# Redesigning a minibinder for a MaoC-like protein

The target is a MaoC-like domain-containing protein from Actinomycetes.

Target sequence: MTTVLRMTFGQDDVDRFGRFSGGDGRIHTDPGYARSTPFGRTLVQGMLLVALVERAVELVESPARADSRLDVTFVAPVGVGDEVAITHTRKGTSARFEATTSAGTVLVAVLHPTEETQWP

Starting binder: MEEIDLPDFPSLDALALLLALARVSSIIAAAFEDPDTDLAKIRIDRKNGILYAEYGGRRYEAPINLDELRKEAEAIMRRRRRRR

Predicted complex (target, then binder):
């Protein structure tokens, strides 16, 4: 198990992604609104976390991915300002990535280079 | 998408994936009335060029053309190099 990267998304990152992706709901882009929610802060879009995982994949799995599938499961929300660490573990022909914050595991991803798996 | 202000990525594949995710995120958001619902699962199937998403207990899929998105990402990276 190896830490591949660490990233902290700021509000500017989330706002830019929201403008181009359409993932610009108030929970992501409006700090005033977010302060009134149980989380108390704006949330990083799940899609932006997937892009971060793909960066990690590029760093450690790059040459073998032409026919790959990446399966991502979201476990817990990530707030703006949370440091996200991505770890990597190879399991046979597959690779497992975990994203964690101080609150624990927030996302799990599995890269399957040539395996067929049924969509759950 | 004429002007994209994206995080700095180390590869064209990562940027192309970000562009693909941006297109699917807009589609998913338009399909729901509650913008606060988080995505549960995503699968990126490069072999078949399909993005799957499970959101709010429902499944969505969208075709993606990763070769076309890589070309877009390359053009974006060239613009950033010229600006510097």
């Amino acid at each position: 198990m190896t830490t591949v990267l660490r990233m902290t998304f700021g509000q500017d990152d989330v706002d830019r992604f929201g403008r181009f992706s359409g993932g610009d709901g108030r929970i992501h882009t409006d700090p005033g609104y977010a302060r009134s929610t149980p989380f108390g802060r704006t949330l990083v879009q799940g899609m932006l976390l997937v892009a971060l995982v793909e960066r990690a994949v590029e760093l450690v799995e790059s040459p073998a991915r032409a026919d790959s599938r990446l399966d991502v499961t979201f476990v817990a929300p990530v707030g703006v300002g949370d440091e996200v660490a991505i770890t990597h573990t190879r399991k046979g022909t597959s690779a497992r990535f975990e994203a964690t914050t101080s609150a624990g595991t927030v996302l799990v991803a599995v890269l399957h280079p040539t395996e067929e798996t049924q969509w759950p | 998408m004429e002007e994209i202000d994206l995080p700095d990525f180390p590869s064209l594949d990562a940027l192309a994936l970000l562009l693909a995710l941006a297109r699917v995120s807009s589609i998913i958001a338009a399909a729901f009335e509650d913008p606060d619902t988080d995505l549960a699962k995503i699968r990126i199937d490069r072999k078949n060029g399909i993005l799957y998403a499970e959101y709010g207990g429902r499944r969505y899929e969208a075709p993606i053309n990763l070769d076309e998105l890589r070309k877009e990402a390359e053009a974006i990276m060239r613009r950033r190099r010229r600006r510097r």

Every structure and outcome here is a computer prediction, not a measurement.

## Trial 1: D13E/A40S

D13E/A40S ranks better than the starting binder and becomes the working design. D13, in the binder's first helix, sits near the target's like-charged E58, whereas E13 has no steady target contact, which may ease repulsion. On the binder's first strand, S40 keeps alanine's backbone hydrogen bond to target F74.

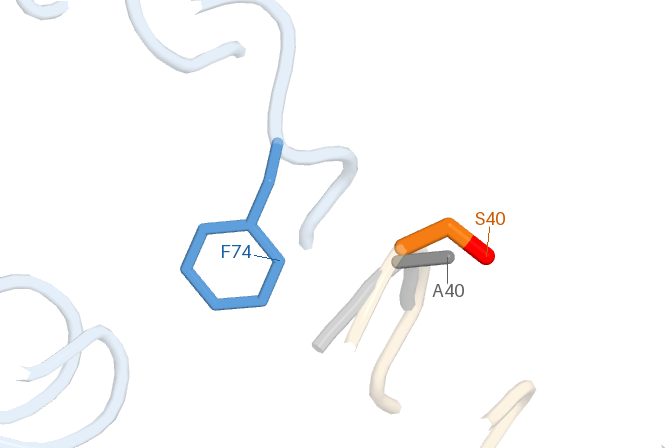
A40S beside target F74, with the old side chain in gray, the new one in orange and target residues in blue. In every panel, a dashed line is a polar contact in that particular model; the discussion ignores those that don't recur across predictions.

## Trial 2: L12F/L15F/S40T

L12F/L15F/S40T ranks about level with the working design and is set aside. Helix positions 12 and 15 make no lasting contact as either leucine or phenylalanine. T40 preserves the bond to target F74, as one might expect of a backbone interaction.

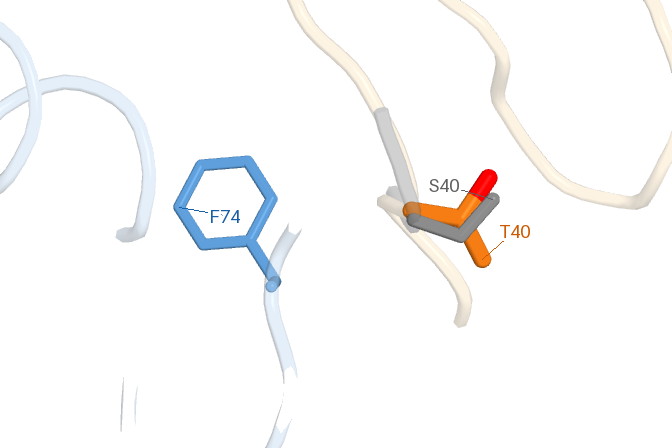
S40T beside target F74.

## Trial 3: S26H/L39V/I42Y

S26H/L39V/I42Y is predicted to destabilize the complex and is dropped. The binder's loop residue L39 rests against target F74, which the shorter valine only grazes. On the strand, Y42 retains isoleucine's contacts with target M47, V72 and F74 and adds V50, while helix position 26 stays peripheral. Lost packing at 39 or a polar hydroxyl in a greasy patch could be responsible.

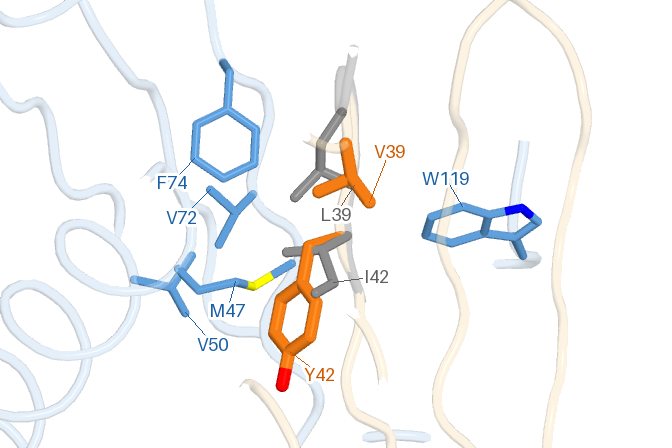
I42Y and L39V with target M47, V50, V72 and F74.

## Trial 4: L15F/R43E

L15F/R43E leaves predicted affinity about unchanged, so the working design stays. On the binder's first strand, R43 forms a salt bridge with target D71 but lies near the positive R69. Glutamate reverses this, pairing with R69 while sitting near the negative D71, so the trade may be even. Position 15 still contacts nothing on the target.

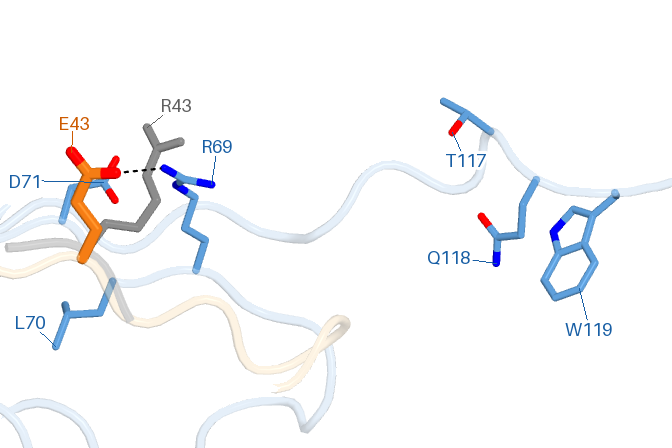
R43E with target R69, D71 and W119.

## Trial 5: F9Y/Y52V/R80Y

F9Y/Y52V/R80Y ranks about the same and is not kept. The binder shifts, and Y9 loses the contacts its loop predecessor F9 makes with target A51, L52 and R55. V52, on the second strand, lets go of target W119, while Y80, in the second helix, finds target F20. Gains and losses may cancel.

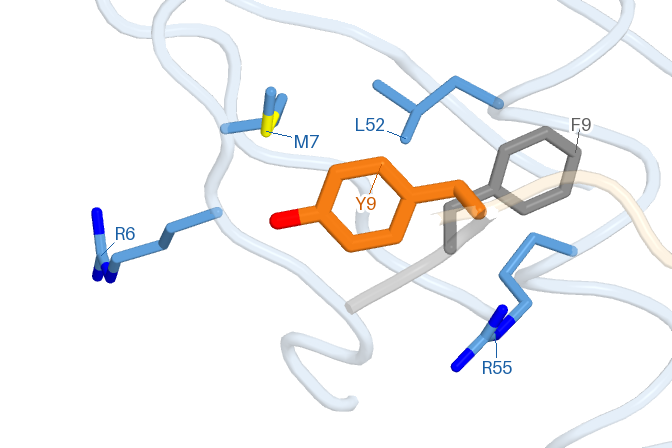
F9Y with target M7, L52 and R55, with the old binder overlaid on the new pose.

## Trial 6: R46F/Y52P

R46F/Y52P ranks far worse and is discarded. In the working design, loop residue R46 lies against target R65 and shares a backbone hydrogen bond with S68, while binder Y52 touches target W119. The variant cannot be placed reliably. Losing arginine's charge could matter, as could putting proline, which lacks a backbone NH, into a strand.

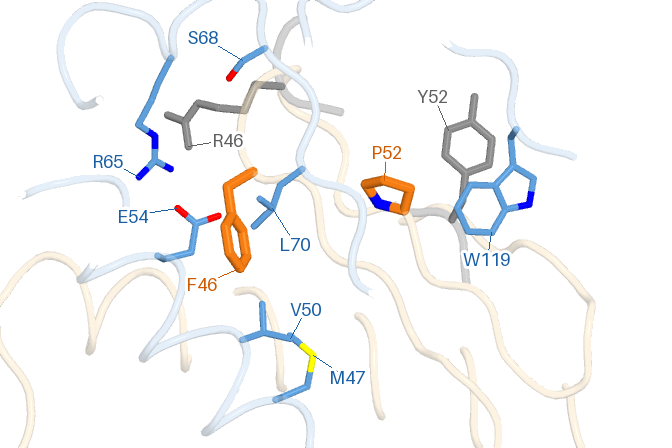
R46F/Y52P overlaid on the earlier pose, with target E54, R65, S68 and W119.

## Trial 7: Y52L/R80M

Y52L/R80M has little effect on predicted stability and is not adopted. L52 keeps tyrosine's contact with target W119, and M80 reaches target F20, which arginine does not steadily do. The pose shifts, trading some hydrophobic contacts for others. Binder position 52 apparently does not need an aromatic ring.

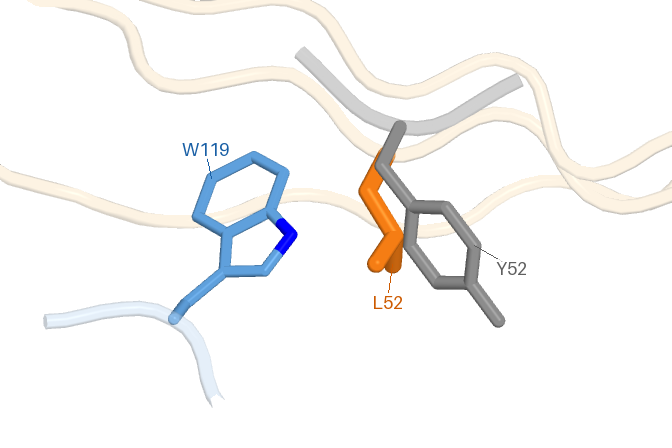
Y52L beside target W119.

## Trial 8: I4V/K41W/K47Q

With I4V/K41W/K47Q the ranking hardly moves, and the working design stands. In a shifted pose, the binder's loop residue V4 gains contact with target F20. W41, like lysine, only brushes the target strand despite its bulk. Q47 keeps lysine's contact with target T114 but loses D67.

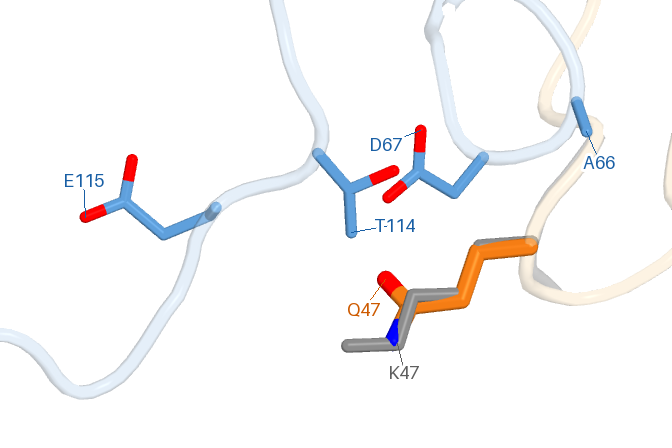
K47Q with target A66, D67 and T114.

## Trial 9: L6H/R46E

L6H/R46E is expected to reduce affinity sharply and is rejected. No dependable pose emerges. Binder L6 has no steady contact to lose, so suspicion falls on R46. Glutamate would put a negative charge near target E54, arginine's salt bridge partner in the starting design.

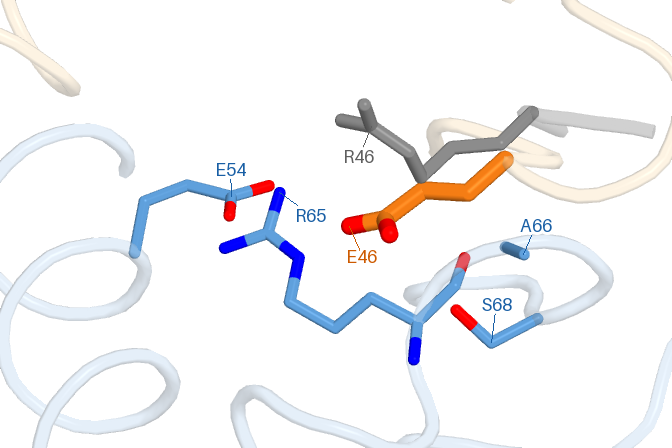
R46E overlaid on the earlier pose, with target E54, R65 and S68.

## Trial 10: L6V/R80K

L6V/R80K ranks on a par with the working design and is left behind. Neither binder position holds a steady target contact before or after these conservative swaps. Binder V24 gains contact with target M47, to no evident benefit.

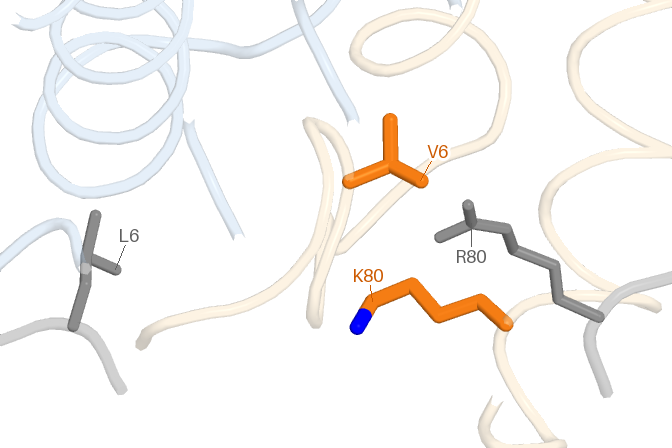
L6V/R80K with the old binder overlaid on the new pose and no target residue near enough to draw.

## Trial 11: L6V/S40A

L6V/S40A is predicted to be neutral, so L6 and S40 stay. Position 6 remains out of contact, and the restored alanine makes the same backbone bond to target F74. Since serine seems dispensable, D13E is the likelier source of the gain in trial 1.

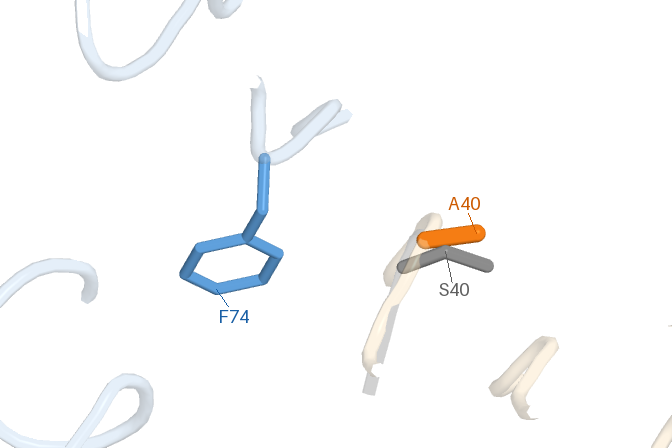
S40A beside target F74.

## Trial 12: A22S/R46Y

A22S/R46Y is predicted to destabilize the complex greatly and is dropped. The binder's helix residue A22 normally nestles against target S21, and R46 against target R65, but the variant has no trustworthy pose to compare. Serine adds polarity to a helix contact, though the common thread with earlier large setbacks is the loss of R46.

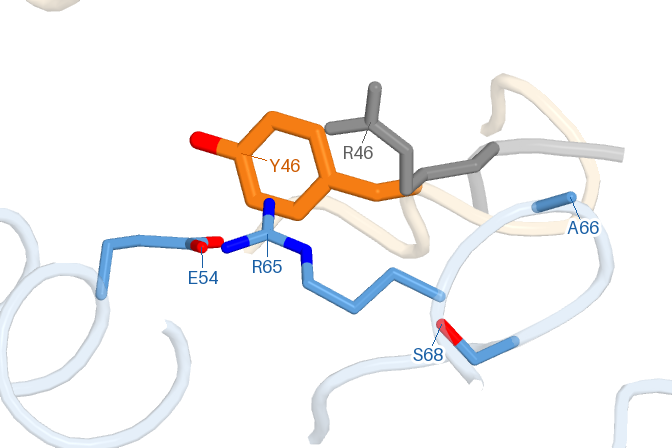
R46Y overlaid on the earlier pose, with target E54, R65 and S68.

## Trial 13: S26H/R46I

S26H/R46I ranks far worse and is not kept. Its placement is too uncertain to read new contacts. Binder S26 only skims target S21, and S26H was part of a milder decline in trial 3. That points to isoleucine, which has neither arginine's reach nor its charge.

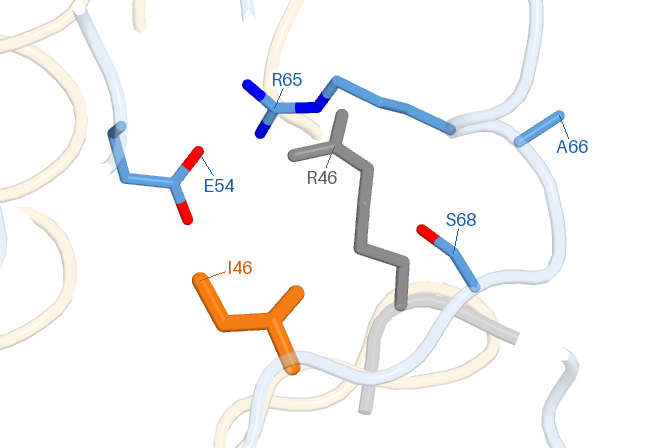
R46I overlaid on the earlier pose, with target E54, R65 and S68.

## Trial 14: S26F/R43Y

S26F/R43Y leaves expected affinity much as it was, and the working design is retained. F26 loses serine's light touch on target S21. Y43 gives up the salt bridge to target D71 but lies against D71 and P120, and it carries no charge to repel R69. The binder adopts a different pose, so these local changes may not explain the tie.

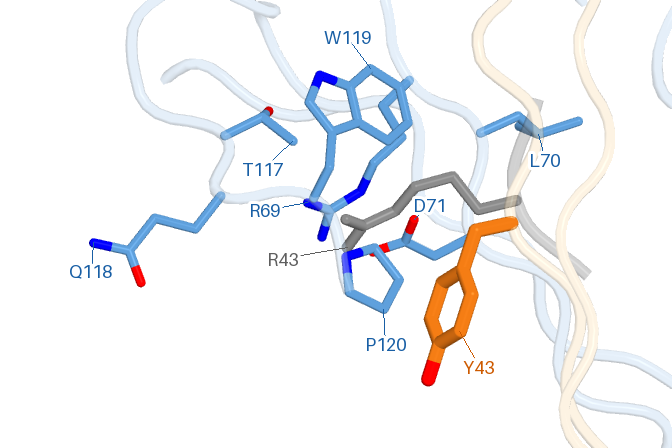
R43Y with target R69, D71, W119 and P120.

## Trial 15: I44D/R46V/K47I

I44D/R46V/K47I is expected to reduce affinity severely and is discarded. In the working design, strand residue I44 pairs its backbone with target L70 and leans on it, while K47 touches target D67 and T114. The variant yields no reliable pose. It replaces a hydrophobic residue with an acid and removes two positive charges near target E54 and D67, any of which could hurt.

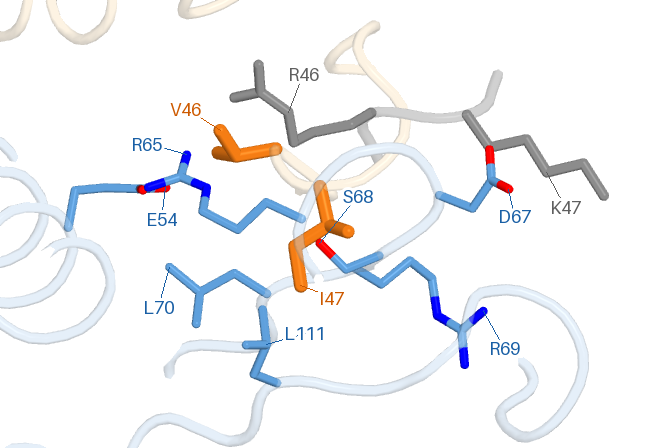
R46V and K47I overlaid on the earlier pose, with target E54, R65, D67 and S68.

## Trial 16: E3R/L17I

E3R/L17I is predicted to stabilize the complex and becomes the working design. Neither old residue has a steady target contact. Now R3, in the binder's opening loop, lies against target R6, and I17, in the first helix, meets target E54. Binder K47 also gains a backbone hydrogen bond to target A66. Neither new side chain pairs opposite charges, so a closer fit seems the likelier cause, though the credit cannot be divided.

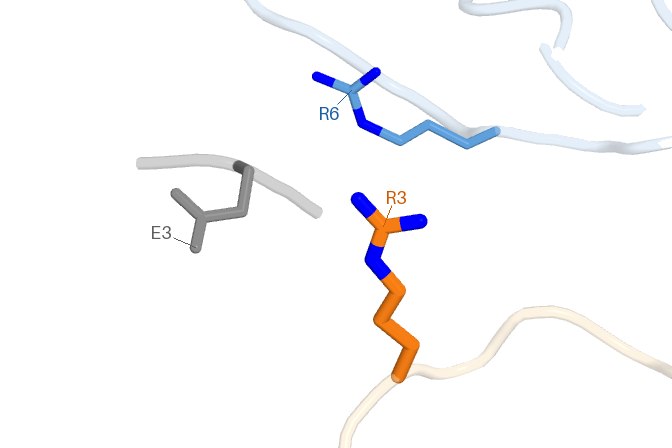
E3R beside target R6, with the old binder overlaid on the new pose.

## Trial 17: F9Y/R46D/I76L

F9Y/R46D/I76L ranks far worse and is rejected, with no credible pose. In the working design, binder F9 touches target A51 and R55, I76 is out of contact, and R46 forms a salt bridge with target E54. Aspartate would turn that attraction into repulsion. F9Y was tolerated in trial 5, leaving R46D the main suspect.

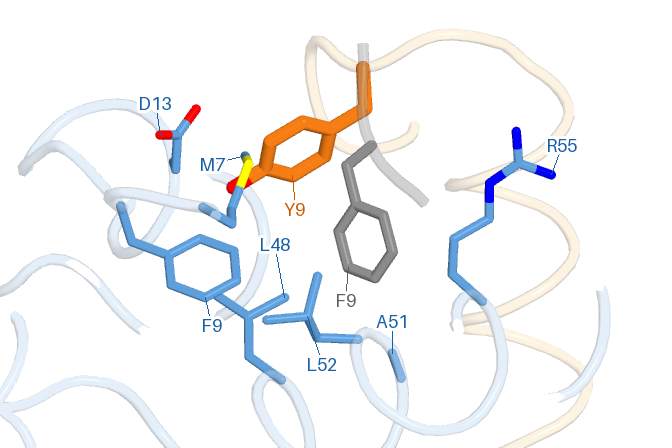
The binder's F9Y with target M7, L48, A51, L52 and R55.

## Trial 18: A14S/R43E/K47R

A14S/R43E/K47R is expected to enhance affinity and is carried forward. In the first helix, A14 only grazes target E58, whereas S14 hydrogen bonds to it through both hydroxyl and backbone and settles against target E54 and R55. The pose shifts, and binder F9 and E13 gain backbone hydrogen bonds to target R55 and E58, respectively.

E43 loses arginine's salt bridge to target D71 and sits near that like charge, but avoids the repulsion from R69. R47 keeps lysine's contacts with target D67 and T114 while losing the bond to A66. Serine's new bonds are the most plausible source of the gain, although A14S is never tested alone.

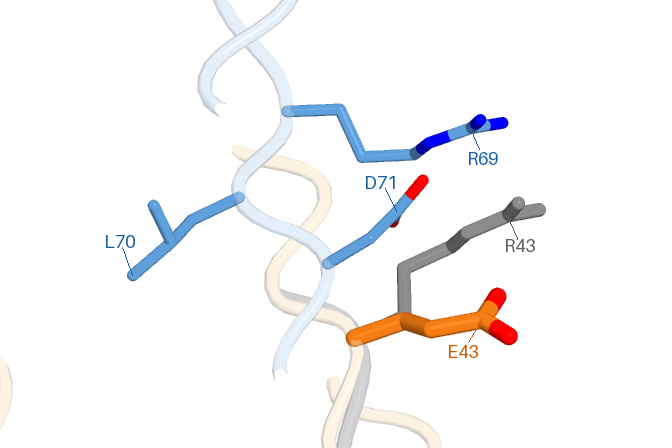
R43E with target R69, L70 and D71.

## The final design: E3R/D13E/A14S/L17I/A40S/R43E/K47R

The best design combines the substitutions from trials 1, 16 and 18. It ranks far better than the start, and its interface is predicted with confidence.

Final binder: MERIDLPDFPSLESLAILLALARVSSIIAAAFEDPDTDLSKIEIDRRNGILYAEYGGRRYEAPINLDELRKEAEAIMRRRRRRR

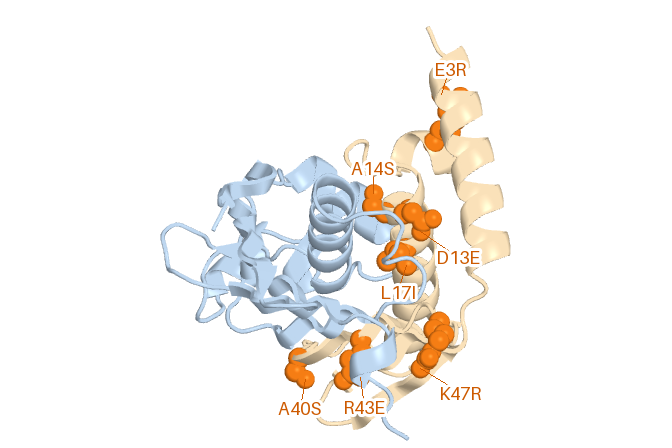
The final complex, with the target in pale blue, the binder in pale orange and side chains that differ from the start as orange spheres.

## What this target wants from a binder

The predictions most consistently favor arginine at binder position 46, which in the final design forms a salt bridge with target E54 and a backbone bond with S68. Every variant with an aromatic, aliphatic or acidic replacement ranks far worse, though each also carries other substitutions.

The modelled interface relies on strand pairing, with binder positions 40, 42 and 44 bonding to the backbones of target F74, V72 and L70. Position 40 accepts alanine, serine or threonine. The hydrophobic L39, I42 and I44 cover target M47, V50, L70 and F74 and appear worth keeping. Position 43 faces mixed charges and seems flexible.

Elsewhere, binder F9, L18, L19 and L21 supply nonpolar packing against the target's helices, around F20, M47 and A51. The favored design also has a small hydrogen bond donor at 14, facing target E58, along with glutamate at 13 and isoleucine at 17.

The predictions give no reason to add aromatic bulk at binder positions 12, 15 or 41. They argue against losing R46 and, less cleanly, against L39V with I42Y, an acid at 44 or proline at 52.